# Fitting a minibinder to a bacterial short-chain dehydrogenase

How can a small helical protein cover a greasy surface while also accommodating the charges around it? That is the problem posed by this site on a bacterial short-chain dehydrogenase, where leucines, methionines and aromatic rings lie alongside arginines and a lysine. All structures and binding changes described here are computed predictions, not experimental observations.

Target sequence: MFDINAITSQEGRVAIVTGANVGLGFSTTHTLAKNGATVVMACRNADKANSAIAELKKNLPDADLVFMPLDLSDLKSVKRFAEQFLEQFDRLDLLINNAGVMVPPYQKTVDGFELQMGANYFGHFLLTSLLLPLLEKTGNARIVNLSSIAHRNGKIHFDDMHFEKRYSKMEAYGQSKLAMLMFSYELSRRLKEQGYSTIAVAAHPGVANTALSRYLPKPMIALLTPVAGLLLSSPEEGALPQIYAAVGEDIESGDYLGPNGFNEMRGKQPVKVKPRPHALDTEVSGRLWEVSLELTGAHYFD

Starting binder: QYELYKNAYDRLKGVKRKRTEEFIEDMEDNPDSDSDEERKRKIQKHEDFVGFMNFLIGLFREMLEKLEAAR

Structure prediction before any mutation:
């Protein structure tokens, strides 16, 4: 059983948490820093990041927290972040690809990507490629990739990945989170093939109460109220699977972690779970990998 | 807990069906009264609604299937 209060010391370890200033990223940062890790908070907004640091230090005055700007929707920002990080740090033990945009109005990034696919997936794909040499040099490093229950309905739209013909907020979100899960599995296979000690692990937070209430019309919230307490989690509870993925002693490459509750919606104990079968399709995930190399200019294993 | 999930599932399907019928009727009843931009906005709003409903309906279908399998 995973016990958040009995985590092995993280002293001397360096972690990057994307989207660290709010929600799941904030909770993950708190736990890692509480246990002695240096945490690089990779976020867009310096003011929000500094406010998060000040809040964390109220309870953790000796925490080692560093803000570095990162905009995952902008591949140039990803490259600058990686360069800045590699100039300041000579180790990286944990890369937590946590940041995500959920269900915005249609937008394209500066690189021409639909926003959810760009920020949630392509940005992390490139970031990981740039940091992988240091992760492997460090030894026994982990890459934790955040997916979602939304992957279950996801599909990779190779003929229109950027939803230029029609846009559905939820379908685009599902595509981006399926891509993250497929990426985690494909990366795990390639790391093993190359003999790397670095592992890739995926996690999902279940369904957080704040996410549904923020994005559902009020009549639908009323329909769900009788079951909401059974199905929805807090941000702290939702962060448990990714924390377990990051620091659990029984975690193996290619693992997928989620809540232990009914249908993986919530739970106080993170556990190893199975995806929908289509997330395991190696023809699709291999094709996605090749397209991702082309669209981002990333290089792996060179 | 089966009955609660079944009620939510049935109501979500009903709401999706009713709102889709209303959308189709609105688009047919007002073919020339909307600008091209207004029609695009209405279509986008409907697509977003259908996407959310399909996600929720899928979750409840899966939960009901698990409860039925546990009998």
């Amino acid at each position: 059983m995973f016990d958040i209060n009995a985590i092995t010391s993280q002293e001397g370890r360096v972690a990057i948490v994307t989207g660290a200033n709010v929600g799941l990223g904030f909770s993950t940062t708190h736990t890692l820093a509480k246990n002695g890790a240096t945490v690089v908070m990779a976020c867009r907004n310096a003011d929000k990041a500094n406010s998060a640091i000040a809040e964390l230090k109220k309870n953790l005055p000796d925490a080692d927290l560093v803000f570095m700007p990162l905009d995952l929707s902008d591949l140039k920002s990803v490259k600058r972040f990686a360069e800045q990080f590699l100039e300041q740090f000579d180790r990286l033990d944990l890369l937590i690809n946590n940041a995500g945009v959920m269900v915005p109005p249609y937008q394209k990034t500066v690189d021409g990507f639909e926003l959810q696919m760009g920020a949630n997936y392509f940005g992390h794909f490139l970031l990981t490629s740039l940091l992988l040499p240091l992760l492997e040099k460090t030894g026994n490093a982990r890459i934790v990739n955040l997916s979602s229950i939304a992957h279950r309905n996801g599909k990779i739209h190779f003929d229109d990945m950027h939803f230029e013909k029609r846009y559905s907020k939820m379908e685009a979100y599902g595509q981006s989170k399926l891509a993250m899960l497929m990426f985690s599995y494909e990366l795990s296979r390639r790391l093993k093939e190359q003999g790397y000690s670095t592992i890739a692990v995926a996690a999902h937070p279940g369904v957080a109460n704040t996410a549904l209430s923020r994005y559902l019309p009020k009549p639908m919230i009323a329909l769900l109220t009788p079951v909401a307490g059974l199905l929805l989690s807090s941000p702290e509870e939702g962060a448990l699977p990714q924390i377990y993925a990051a620091v659990g002693e029984d975690i193996e490459s290619g693992d997928y972690l989620g809540p232990n509750g009914f249908n993986e919606m919530r739970g106080k104990q993170p556990v190893k779970v199975k995806p929908r079968p289509h997330a395991l399709d190696t023809e699709v995930s291999g094709r996605l990998w090749e397209v991702s190399l082309e669209l981002t200019g990333a290089h792996y294993f060179d | 807990q089966y009955e609660l999930y079944k009620n939510a599932y049935d109501r979500l399907k009903g709401v999706k069906r009713k709102r889709t019928e209303e959308f189709i009727e609105d688009m047919e009843d007002n073919p020339d009264s909307d600008s091209d931009e207004e029609r695009k906005r209405k279509i986008q709003k409907h697509e977003d609604f259908v996407g959310f409903m399909n996600f929720l309906i899928g979750l409840f279908r899966e939960m009901l299937e698990k409860l039925e399998a546990a009998r």

The binder has 71 residues, so every residue numbered above 100 belongs to the target. Each mutant is compared with the parent sequence, meaning the best design so far.

## 1. What does E62Y+M63L do to the second helix?

Result: Computed binding goes down sharply. In the parent sequence, Glu62 forms salt bridges with the target's Arg152 and Arg276, while Met63 lies against Leu231, Phe262 and Asn263. Tyrosine removes the negative charge, and leucine is shorter and branched. The mutant cannot be placed reliably on the target, and either edit could be responsible.

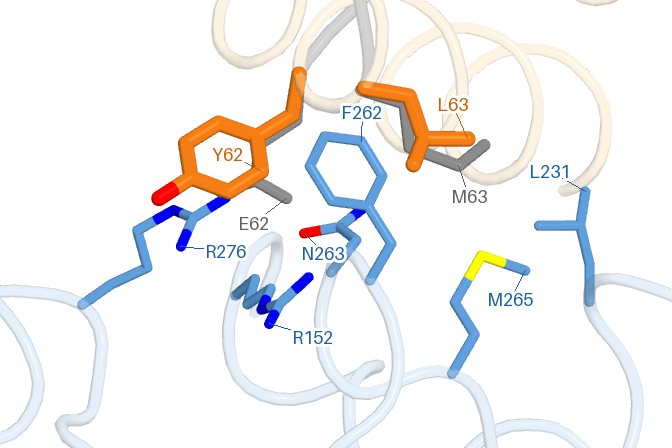
M63L+E62Y near target Arg152, Leu231, Phe262 and Arg276, with old side chains in gray, new ones in orange and target residues in blue. Only one of the repeated predictions is pictured each time, with dashes for its possible hydrogen bonds; the text goes by what most predictions agree on, which may be fewer bonds.

## 2. How does E47N fare?

Result: This mutant is a better predicted binder. Glu47, on the second helix, makes a salt bridge with the target's loop residue Arg166. The shorter, neutral asparagine still touches that arginine but gives up the charge pairing. The bridge appears dispensable, although the contacts do not explain the gain. E47N is carried forward.

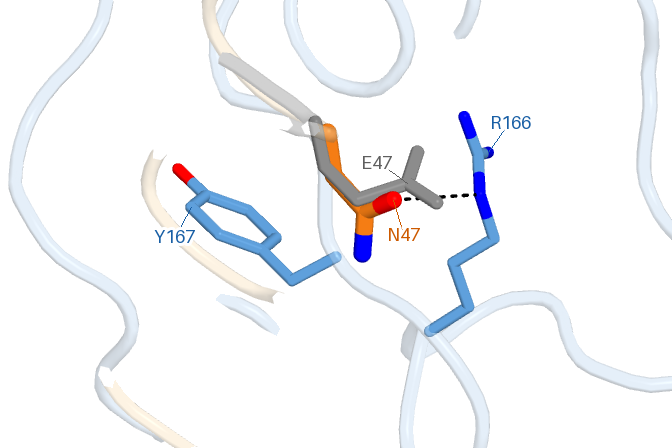
E47N beside target Arg166 and Tyr167.

## 3. What happens with G51S+M63L?

Result: The mutant is a far poorer predicted binder. Gly51, on the second helix, only grazes the target's Ser168 and Met170, and serine adds bulk where there may be little room. No dependable bound arrangement emerges. M63L now features in two steep declines, which casts suspicion on it, but neither isolates it.

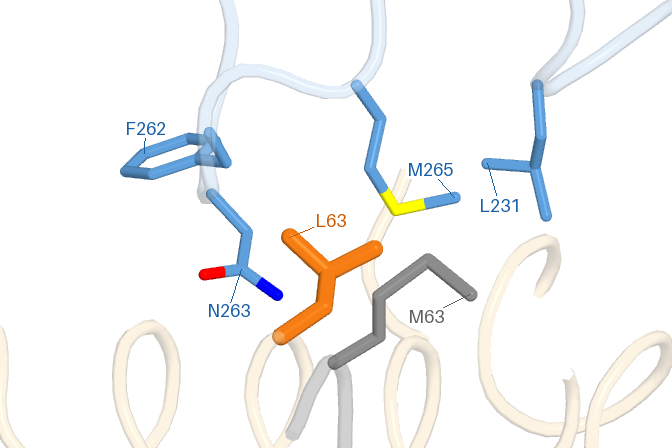
M63L with target Leu231, Phe262, Asn263 and Met265.

## 4. What is the effect of M53A?

Result: Computed binding goes up. Met53, on the second helix, rests on the target's Met220, which alanine hardly reaches. Meanwhile, the binder's Phe49 and Phe52 both gain contact with Pro217. A smaller side chain may let this part of the helix settle more comfortably against the target. M53A joins the parent sequence.

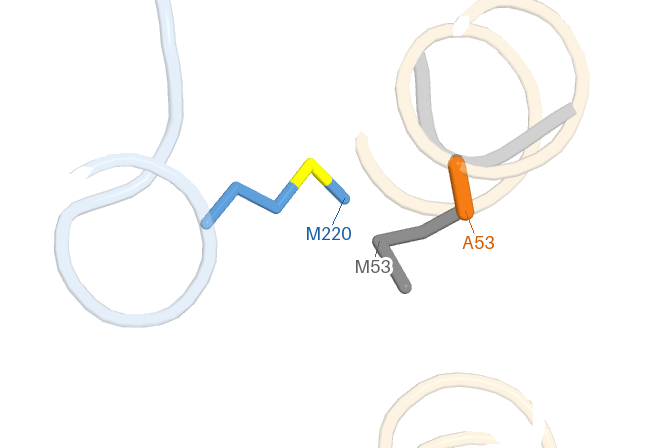
M53A next to target Met220.

## 5. Does R11K change anything?

Result: Computed binding stays about the same. Arg11, on the first helix, leans on the target's Leu223, and lysine does likewise. Both offer a long hydrocarbon stem with a positive tip, which probably makes them interchangeable here. Arg11 stays.

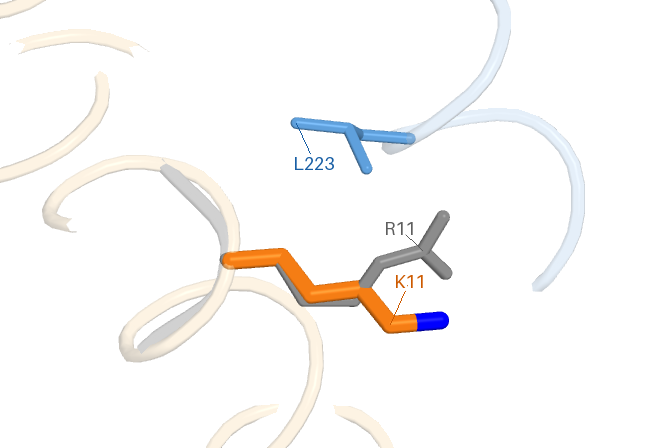
R11K next to target Leu223.

## 6. How does A53I compare?

Result: It is a poorer predicted binder. Isoleucine restores fuller contact with the target's Met220, but the binder's Phe49 loses Pro217. The added bulk may hinder the fit nearby, and a side chain branched at its first carbon also suits a helix less well than alanine. Ala53 is kept.

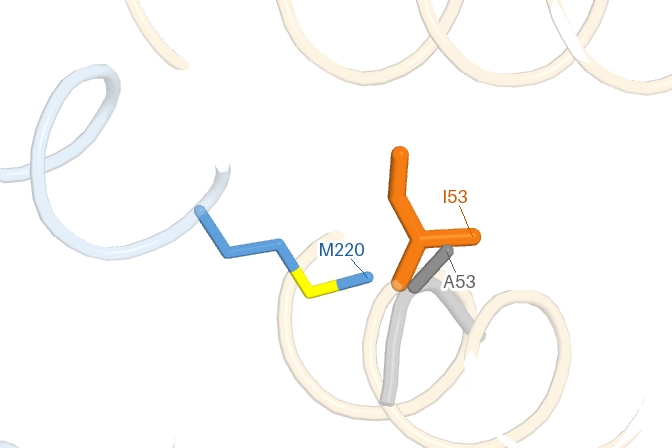
A53I beside target Met220.

## 7. What comes of A8I+G58S?

Result: The pair makes a better predicted binder. On the first helix, Ala8 only brushes the target's Leu223, whereas isoleucine reaches the hydrophobic Val227. On the second, Gly58 has no lasting target contact, whereas serine hydrogen-bonds to Asn153.

Elsewhere, the binder's Lys66 settles against Asn263, and Phe60 loses Val227 and Leu231. Both new side chains suit their partners chemically, but their contributions cannot be separated. Both edits are carried forward.

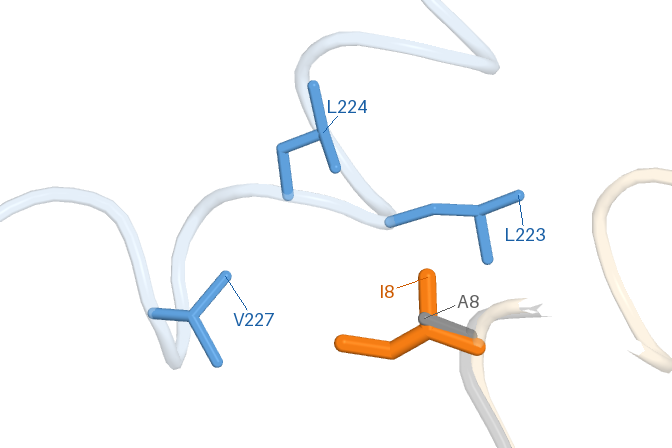
A8I with target Leu223, Leu224 and Val227.

## 8. What does R11K do in this parent sequence?

Result: Computed binding is essentially unchanged. With Ile8 now about a helical turn away, lysine still meets the target's Leu223 as arginine does. The parent sequence keeps Arg11.

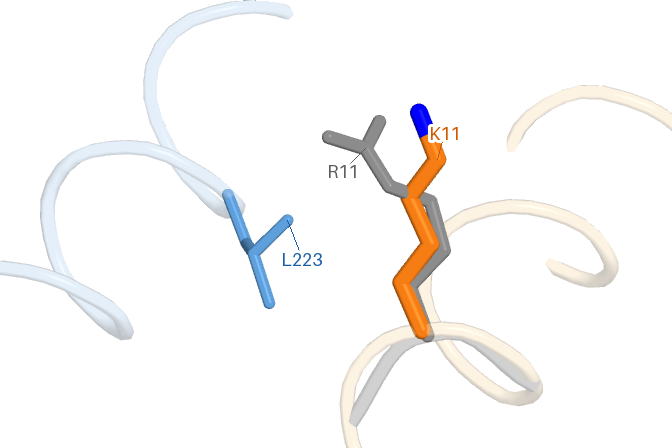
R11K alongside target Leu223.

## 9. How does R11K+D36E fare?

Result: The mutant is neither a better nor a poorer predicted binder. Lys11 keeps the contact with the target's Leu223. Position 36, on the second helix, makes no sustained target contact as either aspartate or glutamate. The binder's Phe60 regains Leu231 while Phe52 loses Tyr215, with no clear net effect. Neither edit is kept.

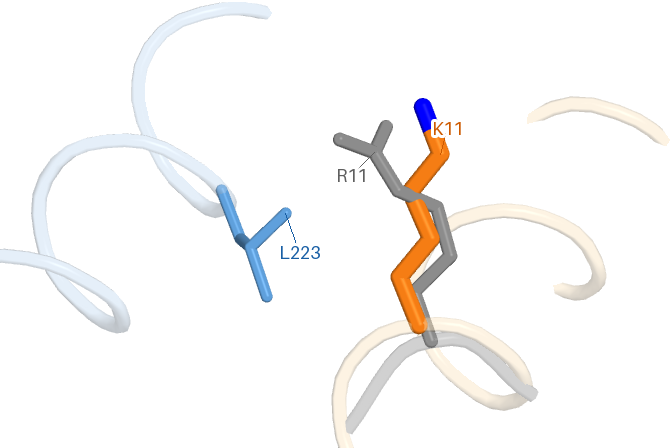
R11K shown with target Leu223.

## 10. What happens with A53V?

Result: Computed binding goes down. Valine sits more fully against the target's Met220 than alanine does, this time without costing other contacts, so the Pro217 contact cannot be the whole story. Alanine outperforms methionine, isoleucine and valine, which suggests that small size matters here, perhaps together with helix preference. Ala53 remains.

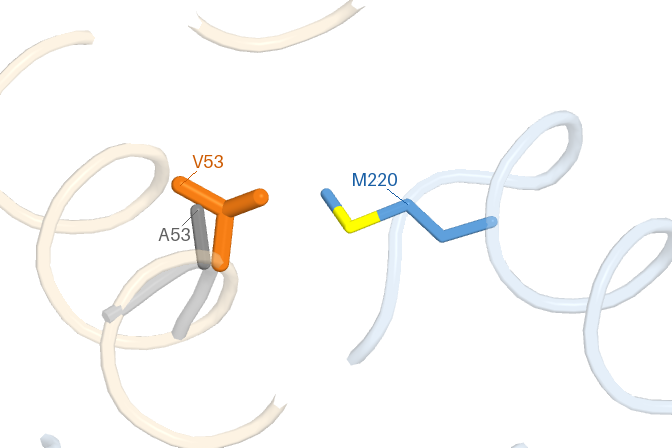
A53V next to target Met220.

## 11. What is the effect of D48S+E62N?

Result: This mutant is a poorer predicted binder. Both edits remove a negative charge from the second helix. Like Asp48, serine touches the target's Lys169 and hydrogen-bonds to its backbone, but it cannot form the salt bridge. Asn62 gives up both of Glu62's bridges and only skims Arg152, Asn263 and Arg276.

The binder's Gln44 also loses its hydrogen bond to the Tyr167 backbone, and Phe52 loses Tyr215. Lost charge pairing is a plausible cause, though neither edit can be singled out. Both acids stay.

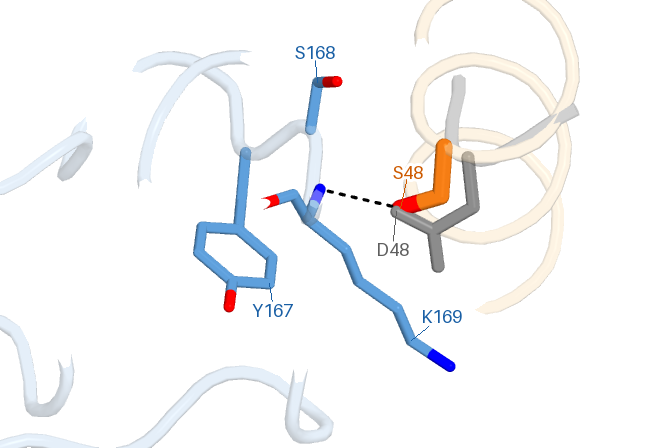
D48S with target Tyr167, Ser168 and Lys169.

## 12. What does M63E do?

Result: Computed binding falls steeply. Met63 spans the target's Leu231, Phe262 and Asn263, while glutamate keeps only Phe262. The binder's Tyr5 also loses Leu231, and Lys66 leaves Phe262. A new hydrogen bond from the Leu59 backbone to Asn263 does not compensate, nor does Lys66 moving away from the like-charged Arg152. The likely cost is placing a charge in a largely hydrophobic patch. Met63 is retained.

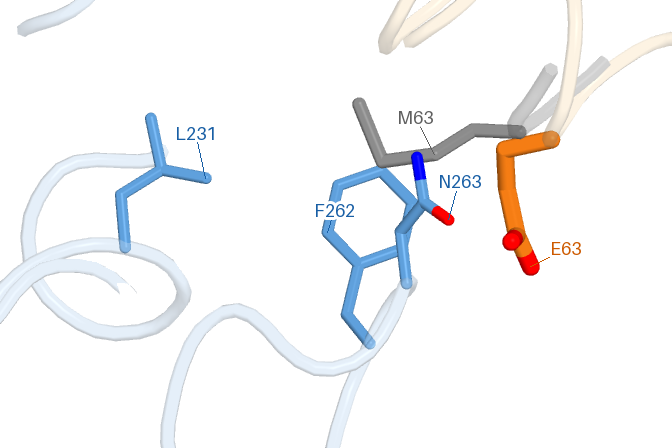
M63E with target Leu231, Phe262 and Asn263.

## 13. How does L56F compare?

Result: Computed binding holds roughly level. Leu56, on the second helix, nestles among the target's Leu216, Met220 and Leu224. Phenylalanine keeps both leucines but not Met220, and the binder's Tyr5 loses Leu231. The patch seems to tolerate a larger hydrophobic group without rewarding it, so Leu56 stays.

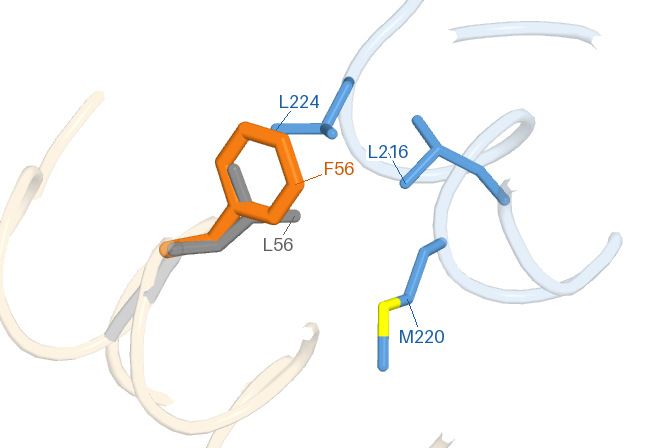
L56F among target Leu216, Met220 and Leu224.

## 14. What comes of R11K+M63K?

Result: The mutant is a much poorer predicted binder. Lys11 again touches the target's Leu223, while Lys63 keeps only Phe262 of methionine's partners. The binder's Lys66 draws away from Arg152 and no longer rests on Asn263. The Leu59 backbone gains a hydrogen bond to Asn263 and Phe60 regains Leu231, but these do not offset the loss.

Since R11K alone makes little difference, M63K is the likely cause. This patch appears to disfavor a charge of either sign, and neither edit is kept.

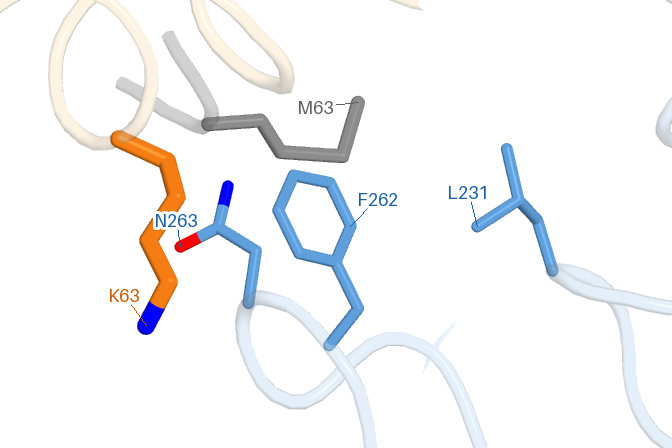
M63K with target Leu231, Phe262 and Asn263.

## What does this target want from a binder?

The best design is mutant 7, which carries A8I+E47N+M53A+G58S. It is a far better predicted binder than the starting design, and its interface is modelled with confidence.

Final binder: QYELYKNIYDRLKGVKRKRTEEFIEDMEDNPDSDSDEERKRKIQKHNDFVGFANFLISLFREMLEKLEAAR

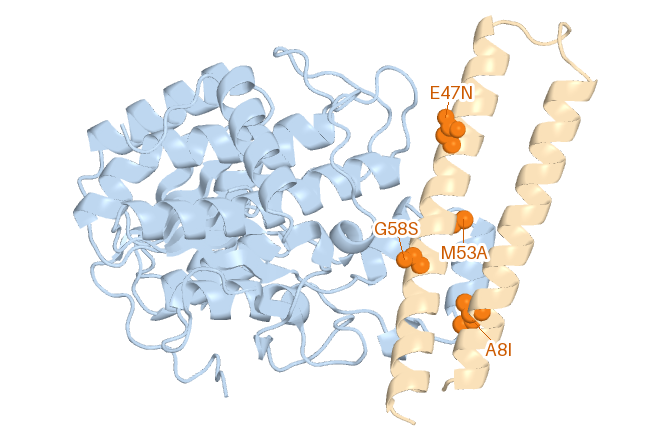
The whole final complex, with the target in pale blue, the binder in pale orange and side chains that differ from the start as orange spheres.

The predictions favor a hydrophobic face along the second helix. Phe49, Phe52, Phe55, Leu56, Leu59 and Phe60 cover a target surface that includes Ile149, Met170, Leu216, Pro217, Met220, Leu224 and Met265. Of these binder positions, only 56 is varied, and it accepts leucine or phenylalanine. Position 63 favors flexible, uncharged methionine against Leu231 and Phe262. On the first helix, Tyr5 and Ile8 cover Val227, while position 11 takes arginine or lysine beside Leu223.

Among the polar positions, the predictions favor neutral asparagine over glutamate at 47. They also support acids at 48 and 62, facing Lys169 and the Arg152 and Arg276 pair, and serine at 58, facing Asn153, although that evidence comes only from paired edits.

The clearest things to avoid are a charge at position 63 and side chains bulkier than alanine at 53, where extra contact with Met220 comes with poorer computed binding.